The binder, a nanobody, covered a mostly helical surface of a nuclear transport factor 2 family protein from Gilvimarinus. Small and nonpolar residues lay there beside glutamates, an arginine and a tyrosine, with aspartate-bearing loops nearby.

Target sequence: MPYFINRYTVAAVLFWLSSSVLAAPLETLIEGQTRAYNNHDVDAYSGYFHPDIEVYNYPDHPITAGHGALVEATSKTFKERKPQAVVENIMVLGDKAVTLEKASFNAGGMRRTAKIIKIYQFQDGLIRRMTFMN

Starting nanobody, the first reference: QLQLQESGPGLVKPSETLSLTCTVSGGSIISKLYLWSWIRQPPGKGLEWIGHILYSGVTKYNPSLKNRVTISVDTSKNQFSLKLSSVTAADTAVYYCARYSIRRGEIYSRGQGTLVTVSS

The predicted pose of the binder on its target:
Amino acid sequence: MPYFINRYTVAAVLFWLSSSVLAAPLETLIEGQTRAYNNHDVDAYSGYFHPDIEVYNYPDHPITAGHGALVEATSKTFKERKPQAVVENIMVLGDKAVTLEKASFNAGGMRRTAKIIKIYQFQDGLIRRMTFMN
Amino acid sequence: QLQLQESGPGLVKPSETLSLTCTVSGGSIISKLYLWSWIRQPPGKGLEWIGHILYSGVTKYNPSLKNRVTISVDTSKNQFSLKLSSVTAADTAVYYCARYSIRRGEIYSRGQGTLVTVSS
Repeated sequence: MPYFINRYTVAAVLFWLSSSVLAAPLETLIEGQTRAYNNHDVDAYSGYFHPDIEVYNYPDHPITAGHGALVEATSKTFKERKPQAVVENIMVLGDKAVTLEKASFNAGGMRRTAKIIKIYQFQDGLIRRMTFMN
Repeated sequence: QLQLQESGPGLVKPSETLSLTCTVSGGSIISKLYLWSWIRQPPGKGLEWIGHILYSGVTKYNPSLKNRVTISVDTSKNQFSLKLSSVTAADTAVYYCARYSIRRGEIYSRGQGTLVTVSS
């Protein structure tokens, strides 16, 4: 029946009433993106990003701008660094999320580990801005 | 036109596992833009989100149910499923499968629902 498909679905109301339920869609996207990252799957990974993606080092030092540049940088990183990330915590507020991640990667002929904070801003269900903080 | 249809037993005994399948037709379950969701409505109560799954298998569950819930996806059959273990009378509800649009932040399509009664 078409009346079950409207703007005021009860599921949307339930999401408003619980902060953990409201956070679940962005948490799922971040975990899906992380799985693609850990598989070094450039196509799956890049599909989570907005065409106008901007990537920064905290606070606002630019690294990459635009989807094409993201794909090129990601392909090189996956090939050269073989990174892995474990998301240890996710905090969501509206269209923004912050993660604490334990990363490992190849650098200088060695396998290295680090803890990284990522700050995400979503637009239209896609990552529009991503900022790294060490 | 994308359609969702719930299927599974309408009667489940207490302590057993409730098992439902959602068949998606008129569109592919493989999408980064949608979360394939289960919701339910107990008699006389509001809708409750059970959980959802991304086509790749990543899940998220309602914390109040998470120890009893498994959602899975079979992309070759264009289906996703719900298992809810250790059911009680409190799990009696109309169960809906739904397509949550990440871009719109809301449920965009859902099935007609299926009543599942937990009774001896």

All structures, and all judgments of how a mutation affected binding, were computed rather than measured. Each trial was compared with the reference, the best design up to that point. Numbering is sequential along each chain and follows no antibody scheme.

## Trial 1: K32V

The binder's Lys32, in CDR1, lay against target Ala44, Gly47 and Tyr48. By the model's reckoning, K32V made a stronger binder, which became the reference. Val32 kept only Tyr48, while the binder shifted and its Leu33 reached target Leu126. A compact nonpolar side chain probably suited the aromatic ring better than a long, charged one.

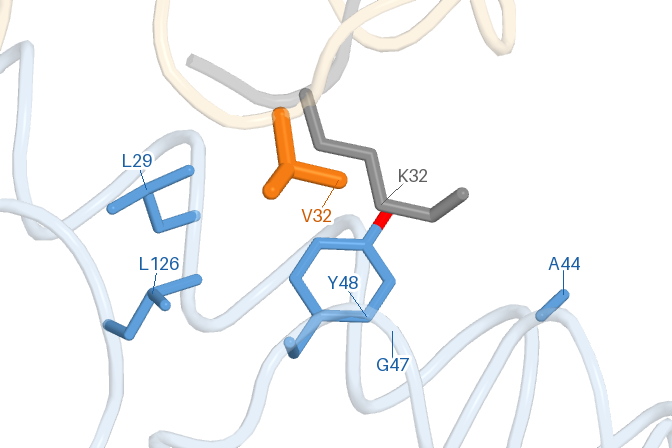
K32V, with the old side chain gray, the new one orange, and target Leu29, Ala44, Gly47, Tyr48 and Leu126 blue. In every panel, a dashed line is a polar contact in that particular model; the text follows the consensus of the predictions, so the two can differ.

## Trial 2: L54T/R104W

Leu54 in CDR2 touched target Thr28 and Tyr48, and Arg104 in CDR3 sat near the like-charged target Arg7. In the mutant, predicted binding was greatly diminished. It could not be placed reliably. Lost nonpolar packing may have outweighed any relief of repulsion, but neither mutation was tried alone.

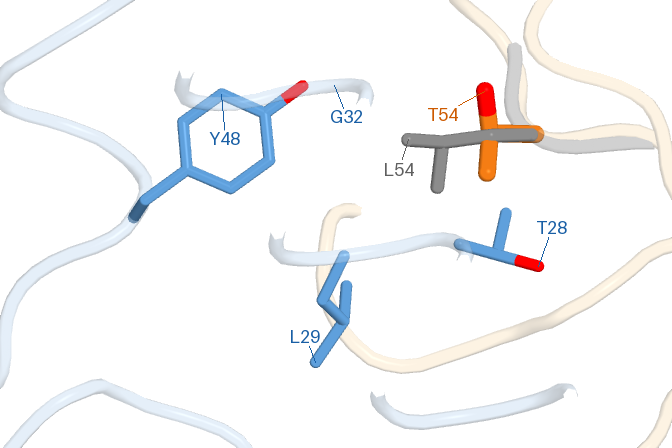
L54T overlaid on the reference pose, with target Thr28 and Tyr48.

## Trial 3: G105R/Y108D

Neither Gly105 nor Tyr108, both in CDR3, had a stable contact with the target. After G105R/Y108D, predicted affinity was higher, and both mutations joined the reference. The binder moved, and Arg105 grazed target Gly94 and Asp95, while Asp108 found no lasting partner. Attraction to Asp95 may have helped, though the credit could not be divided.

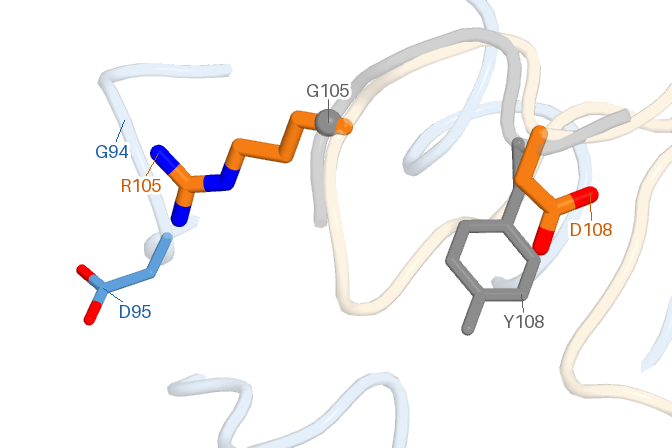
G105R/Y108D, with target Gly94 and Asp95.

## Trial 4: V32T/Y100E

The binder's Val32 rested on target Tyr48, and its CDR3 Tyr100 on target Pro25. The model rated V32T/Y100E a far weaker binder than the reference. No trustworthy arrangement emerged, perhaps because two nonpolar contacts had been made more polar at once.

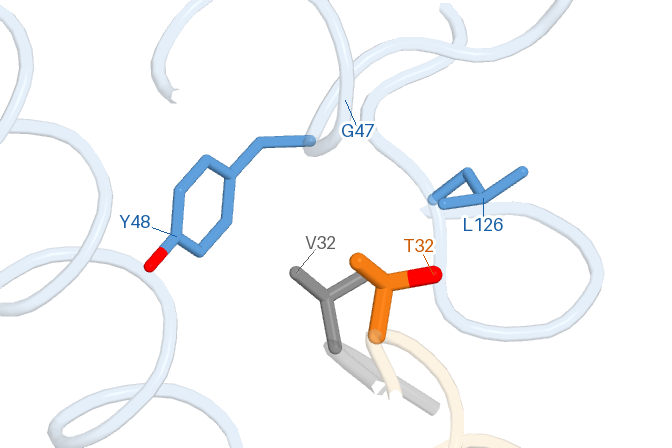
V32T overlaid on the reference pose, with target Gly47, Tyr48 and Leu126.

## Trial 5: V32Y

Tyrosine replaced the binder's Val32, which touched target Tyr48. The mutant's computed binding was sharply diminished. Tyr32 touched both Gly47 and Tyr48, so lost contact was not the explanation; the ring may have been too bulky to sit well.

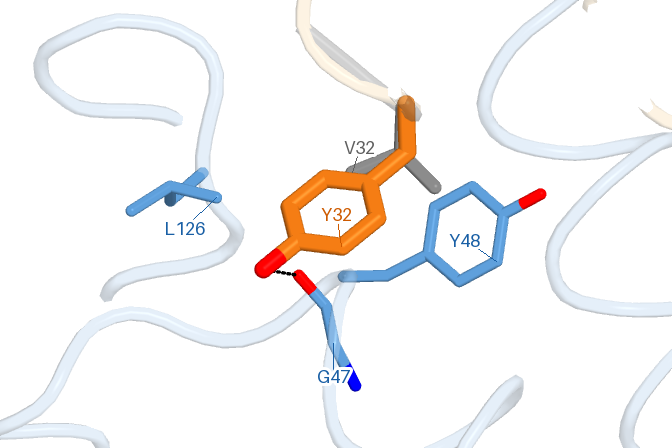
V32Y, with the reference overlaid on the variant's pose beside target Gly47, Tyr48 and Leu126.

## Trial 6: V32N/E106R

The binder's Val32 met target Tyr48, while Glu106 in CDR3 had no consistent partner. After V32N/E106R, expected affinity was lower. Asn32 still met Tyr48 in an altered pose, and framework Trp49 gained target Ala24. An amide may have suited the ring less well than valine, but E106R could also have contributed.

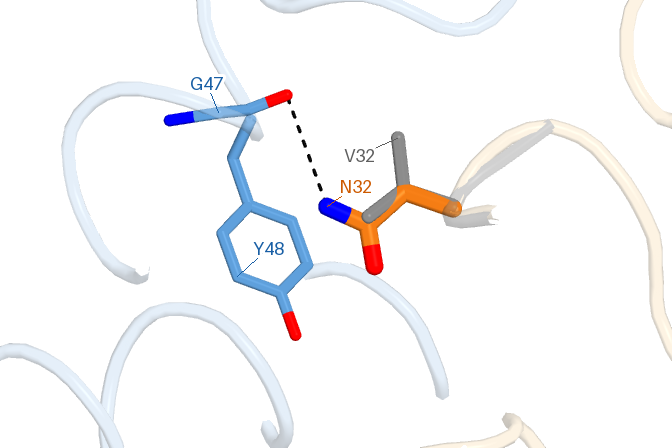
V32N, with the reference overlaid on the variant's pose beside target Gly47 and Tyr48.

## Trial 7: V58I/Y100F

Val58 in CDR2 lay along target Thr28, Glu31 and Arg35, and the binder's Tyr100 against target Pro25. The variant was modelled as about as good a binder as the reference, and was not carried forward. The pose changed, Ile58 added target Gly32, and Phe100 kept Pro25, suggesting that the tyrosine hydroxyl was dispensable.

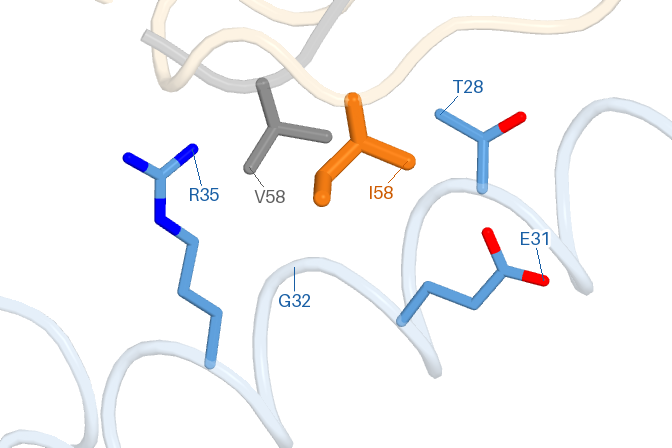
V58I, with target Thr28, Glu31, Gly32 and Arg35.

## Trial 8: S56R/Y100F

Ser56 in CDR2 made a backbone hydrogen bond to target Arg35, and the binder's Tyr100 touched target Pro25. In this mutant, predicted binding was much diminished. Both contacts survived a change of pose. Since Y100F had been tolerated in trial 7, S56R was the likelier cause, possibly through bulk or positive charge near Arg35.

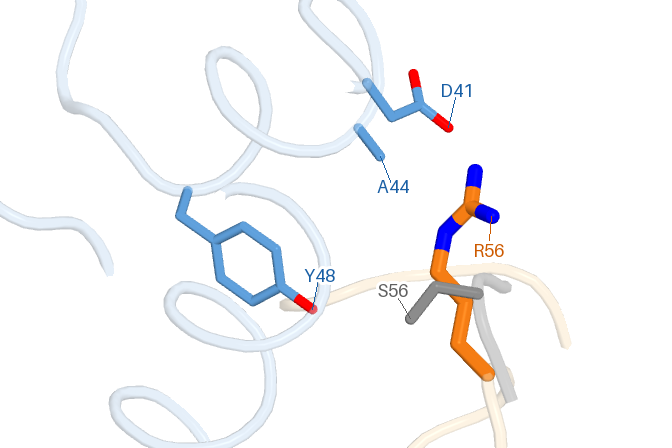
S56R, with target Asp41, Ala44 and Tyr48.

## Trial 9: G57L

Gly57 in CDR2 only brushed target Arg35. After G57L, computed affinity was far lower. The binder shifted, but Leu57 made the same faint contact, which explained little. The loop may have needed a backbone shape that glycine adopts more easily.

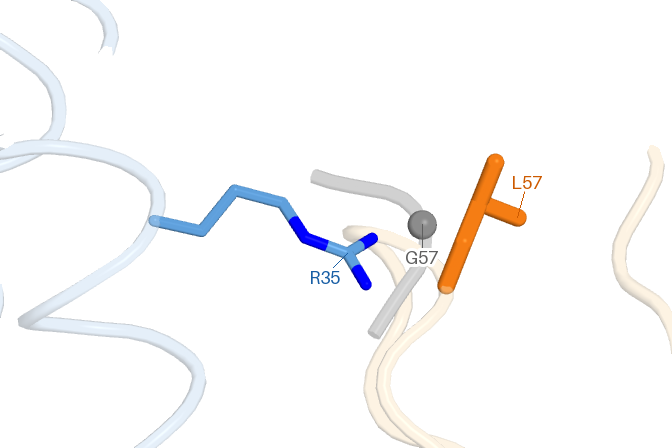
G57L, with target Arg35.

## Trial 10: V32S/K60N

The binder's Val32 touched target Tyr48. Lys60 in CDR2 lay against target Ala24 and Glu27 and formed salt bridges with Glu27 and Glu31. By the model's reckoning, V32S/K60N bound far more weakly. Its position on the target was uncertain. Neutral asparagine could not have kept the salt bridges, and serine may have added to the cost.

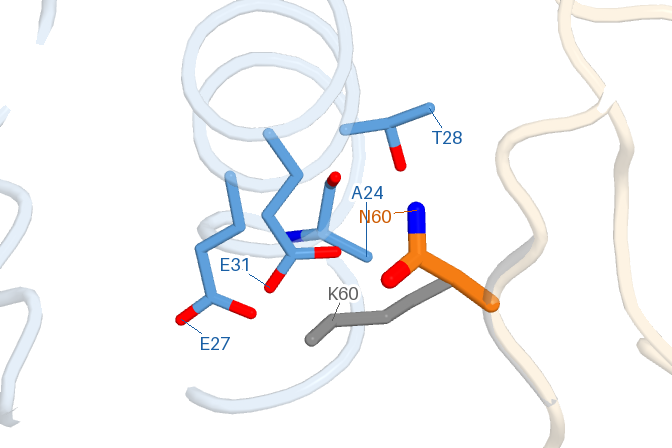
K60N overlaid on the reference pose, with target Ala24, Glu27 and Glu31.

## Trial 11: V32P/V58I

The binder's Val32 sat on target Tyr48, and its Val58 on target Thr28, Glu31 and Arg35. The mutant's modelled binding was greatly reduced. Both new residues kept those partners. With V58I tolerated in trial 7, suspicion fell on proline, which may have constrained the CDR1 backbone unfavorably.

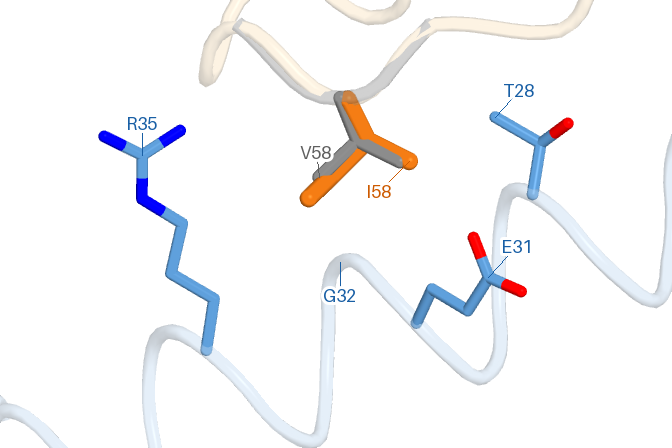
V58I, with the reference overlaid on the variant's pose beside target Thr28, Glu31 and Arg35.

## Trial 12: V32A/R103K

The binder's Val32 contacted target Tyr48, and Arg103 in CDR3 contacted target Asp124. After V32A/R103K, predicted affinity was much lower. Both contacts persisted as the binder moved. Alanine may have covered the ring too thinly, or lysine may have substituted poorly for arginine despite its equal charge.

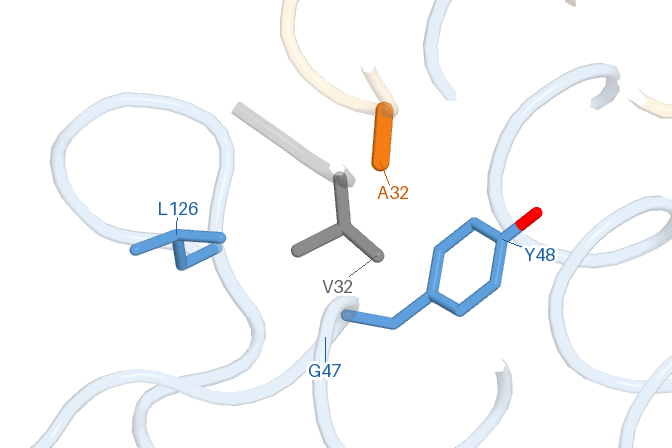
V32A, with target Gly47, Tyr48 and Leu126.

## Trial 13: H52F/K60D

His52 in CDR2 touched target Ala24 and Thr28, hydrogen-bonding to the latter, while the binder's Lys60 paired with target Glu27 and Glu31. The model judged H52F/K60D a far weaker binder. It gave no dependable pose. Phenylalanine lacks histidine's hydrogen-bonding atoms and aspartate would likely repel the glutamates, so either could have been responsible.

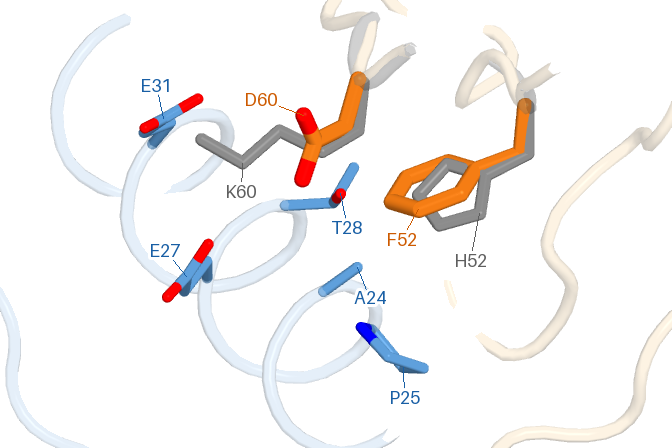
H52F/K60D overlaid on the reference pose, with target Ala24, Glu27, Thr28 and Glu31.

## Trial 14: S56F/K60A

The binder's Ser56 had a backbone hydrogen bond to target Arg35, and its Lys60 bridged target Glu27 and Glu31. In the mutant, expected binding was severely diminished. The complex was too uncertain to read contacts from. Loss of the lysine's charge was a plausible cause, as was added bulk at position 56.

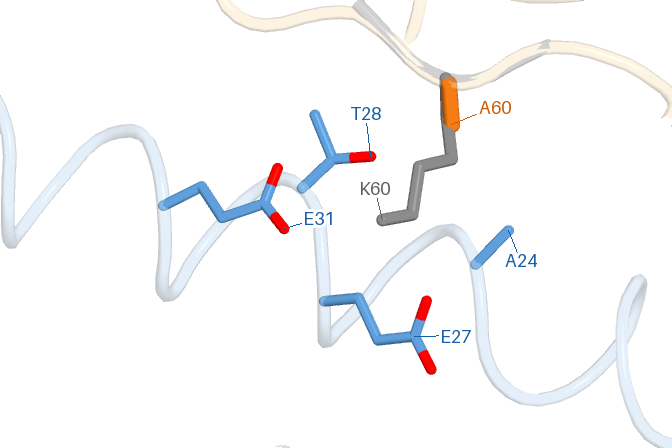
K60A overlaid on the reference pose, with target Ala24, Glu27 and Glu31.

## Trial 15: K60N

The binder's Lys60, partner of target Ala24, Glu27 and Glu31, was changed on its own. After K60N, computed affinity was far lower. No reliable placement was found. This mutation thus sufficed for a loss like that in trial 10, supporting the idea that the salt bridges anchored the binder.

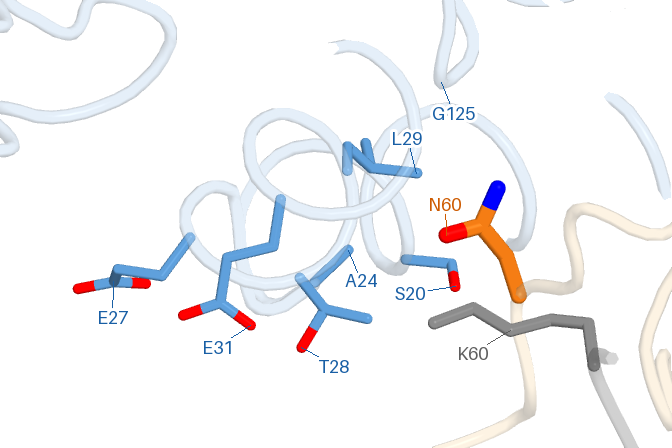
K60N, with target Ala24, Glu27, Thr28 and Glu31.

## Trial 16: Y100N

Asparagine replaced the binder's Tyr100, which leaned on target Pro25. The variant was predicted to be a much weaker binder than the reference. The model could not settle its pose. Aromatic rings stack well on proline, which could explain why phenylalanine was tolerated here while the asparagine and glutamate variants fared badly.

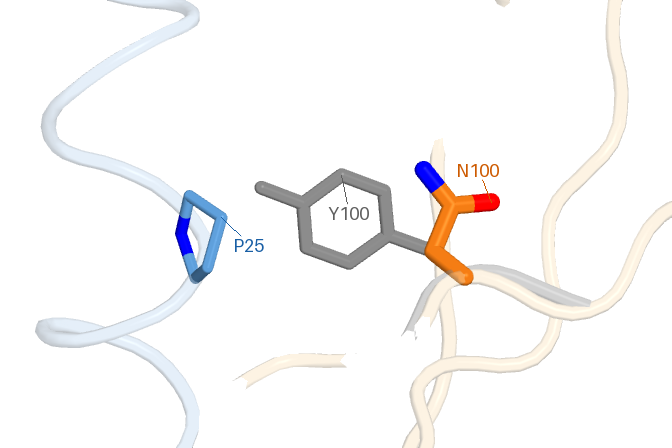
Y100N overlaid on the reference pose, with target Pro25.

## Trial 17: V58I/I102A

The binder's Val58 touched target Thr28, Glu31 and Arg35, and Ile102 in CDR3 touched target Leu29. The mutant's predicted binding was enhanced, and it became the reference. Ile58 added target Gly32, Ala102 only skimmed target Leu29 and Gly125, and the repositioned binder's Trp49 gained target Ala24. V58I had brought no gain alongside Y100F, so the smaller residue at 102 may have let the binder settle better, alone or together with Ile58.

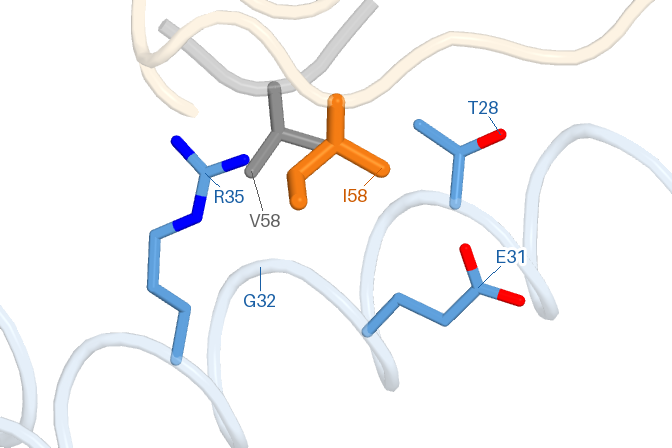
V58I, with target Thr28, Glu31, Gly32 and Arg35.

## Trial 18: V32L

In the new reference, the binder's Val32 still rested on target Tyr48. After V32L, modelled affinity was lower. Leu32 reached target Gly47 as well as Tyr48, and the pose shifted. Both side chains are nonpolar, so size and shape probably made the difference.

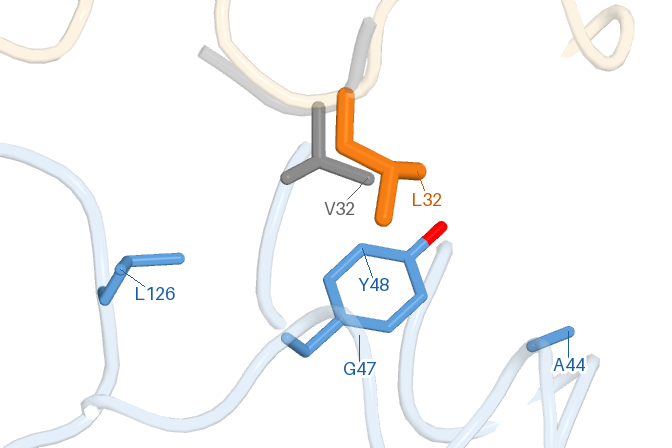
V32L, with target Ala44, Gly47, Tyr48 and Leu126.

## The design and its interface

The best design came from trial 17 and carried K32V/V58I/I102A/G105R/Y108D. It was predicted to bind far better than the start, with a confidently modelled interface.

Final sequence: QLQLQESGPGLVKPSETLSLTCTVSGGSIISVLYLWSWIRQPPGKGLEWIGHILYSGITKYNPSLKNRVTISVDTSKNQFSLKLSSVTAADTAVYYCARYSARRREIDSRGQGTLVTVSS

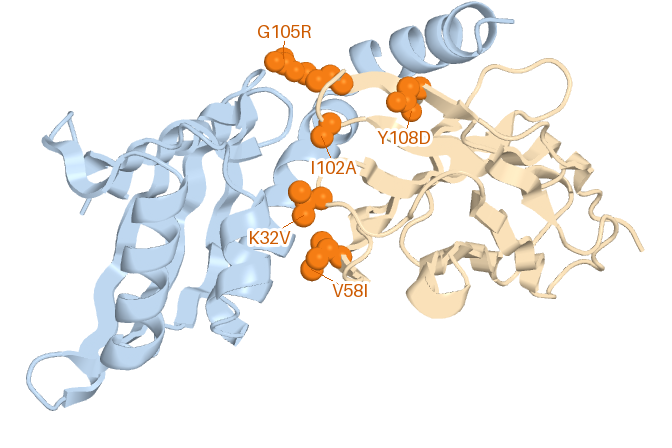
The whole final complex, with the target pale blue, the binder pale orange and side chains that differ from the start as orange spheres.

The predictions most clearly favored three binder features: lysine at 60 to pair with target Glu27 and Glu31, an aromatic ring at 100 against target Pro25, and compact, nonpolar valine at 32 against target Tyr48. They also favored keeping the binder's Gly57, and probably its Ser56, small near target Arg35.

Evidence from paired mutations was less direct. It supported keeping the binder's His52 bonded to target Thr28, Leu54 on target Tyr48 and Arg103 on target Asp124, and adopting Ile58 with Ala102 and Arg105 with Asp108. The predictions argued against removing or reversing the charge at 60, putting a nonaromatic polar residue at 100, adding bulk at 56 or 57, and going larger than valine at 32, even when the larger side chain touched more of the target.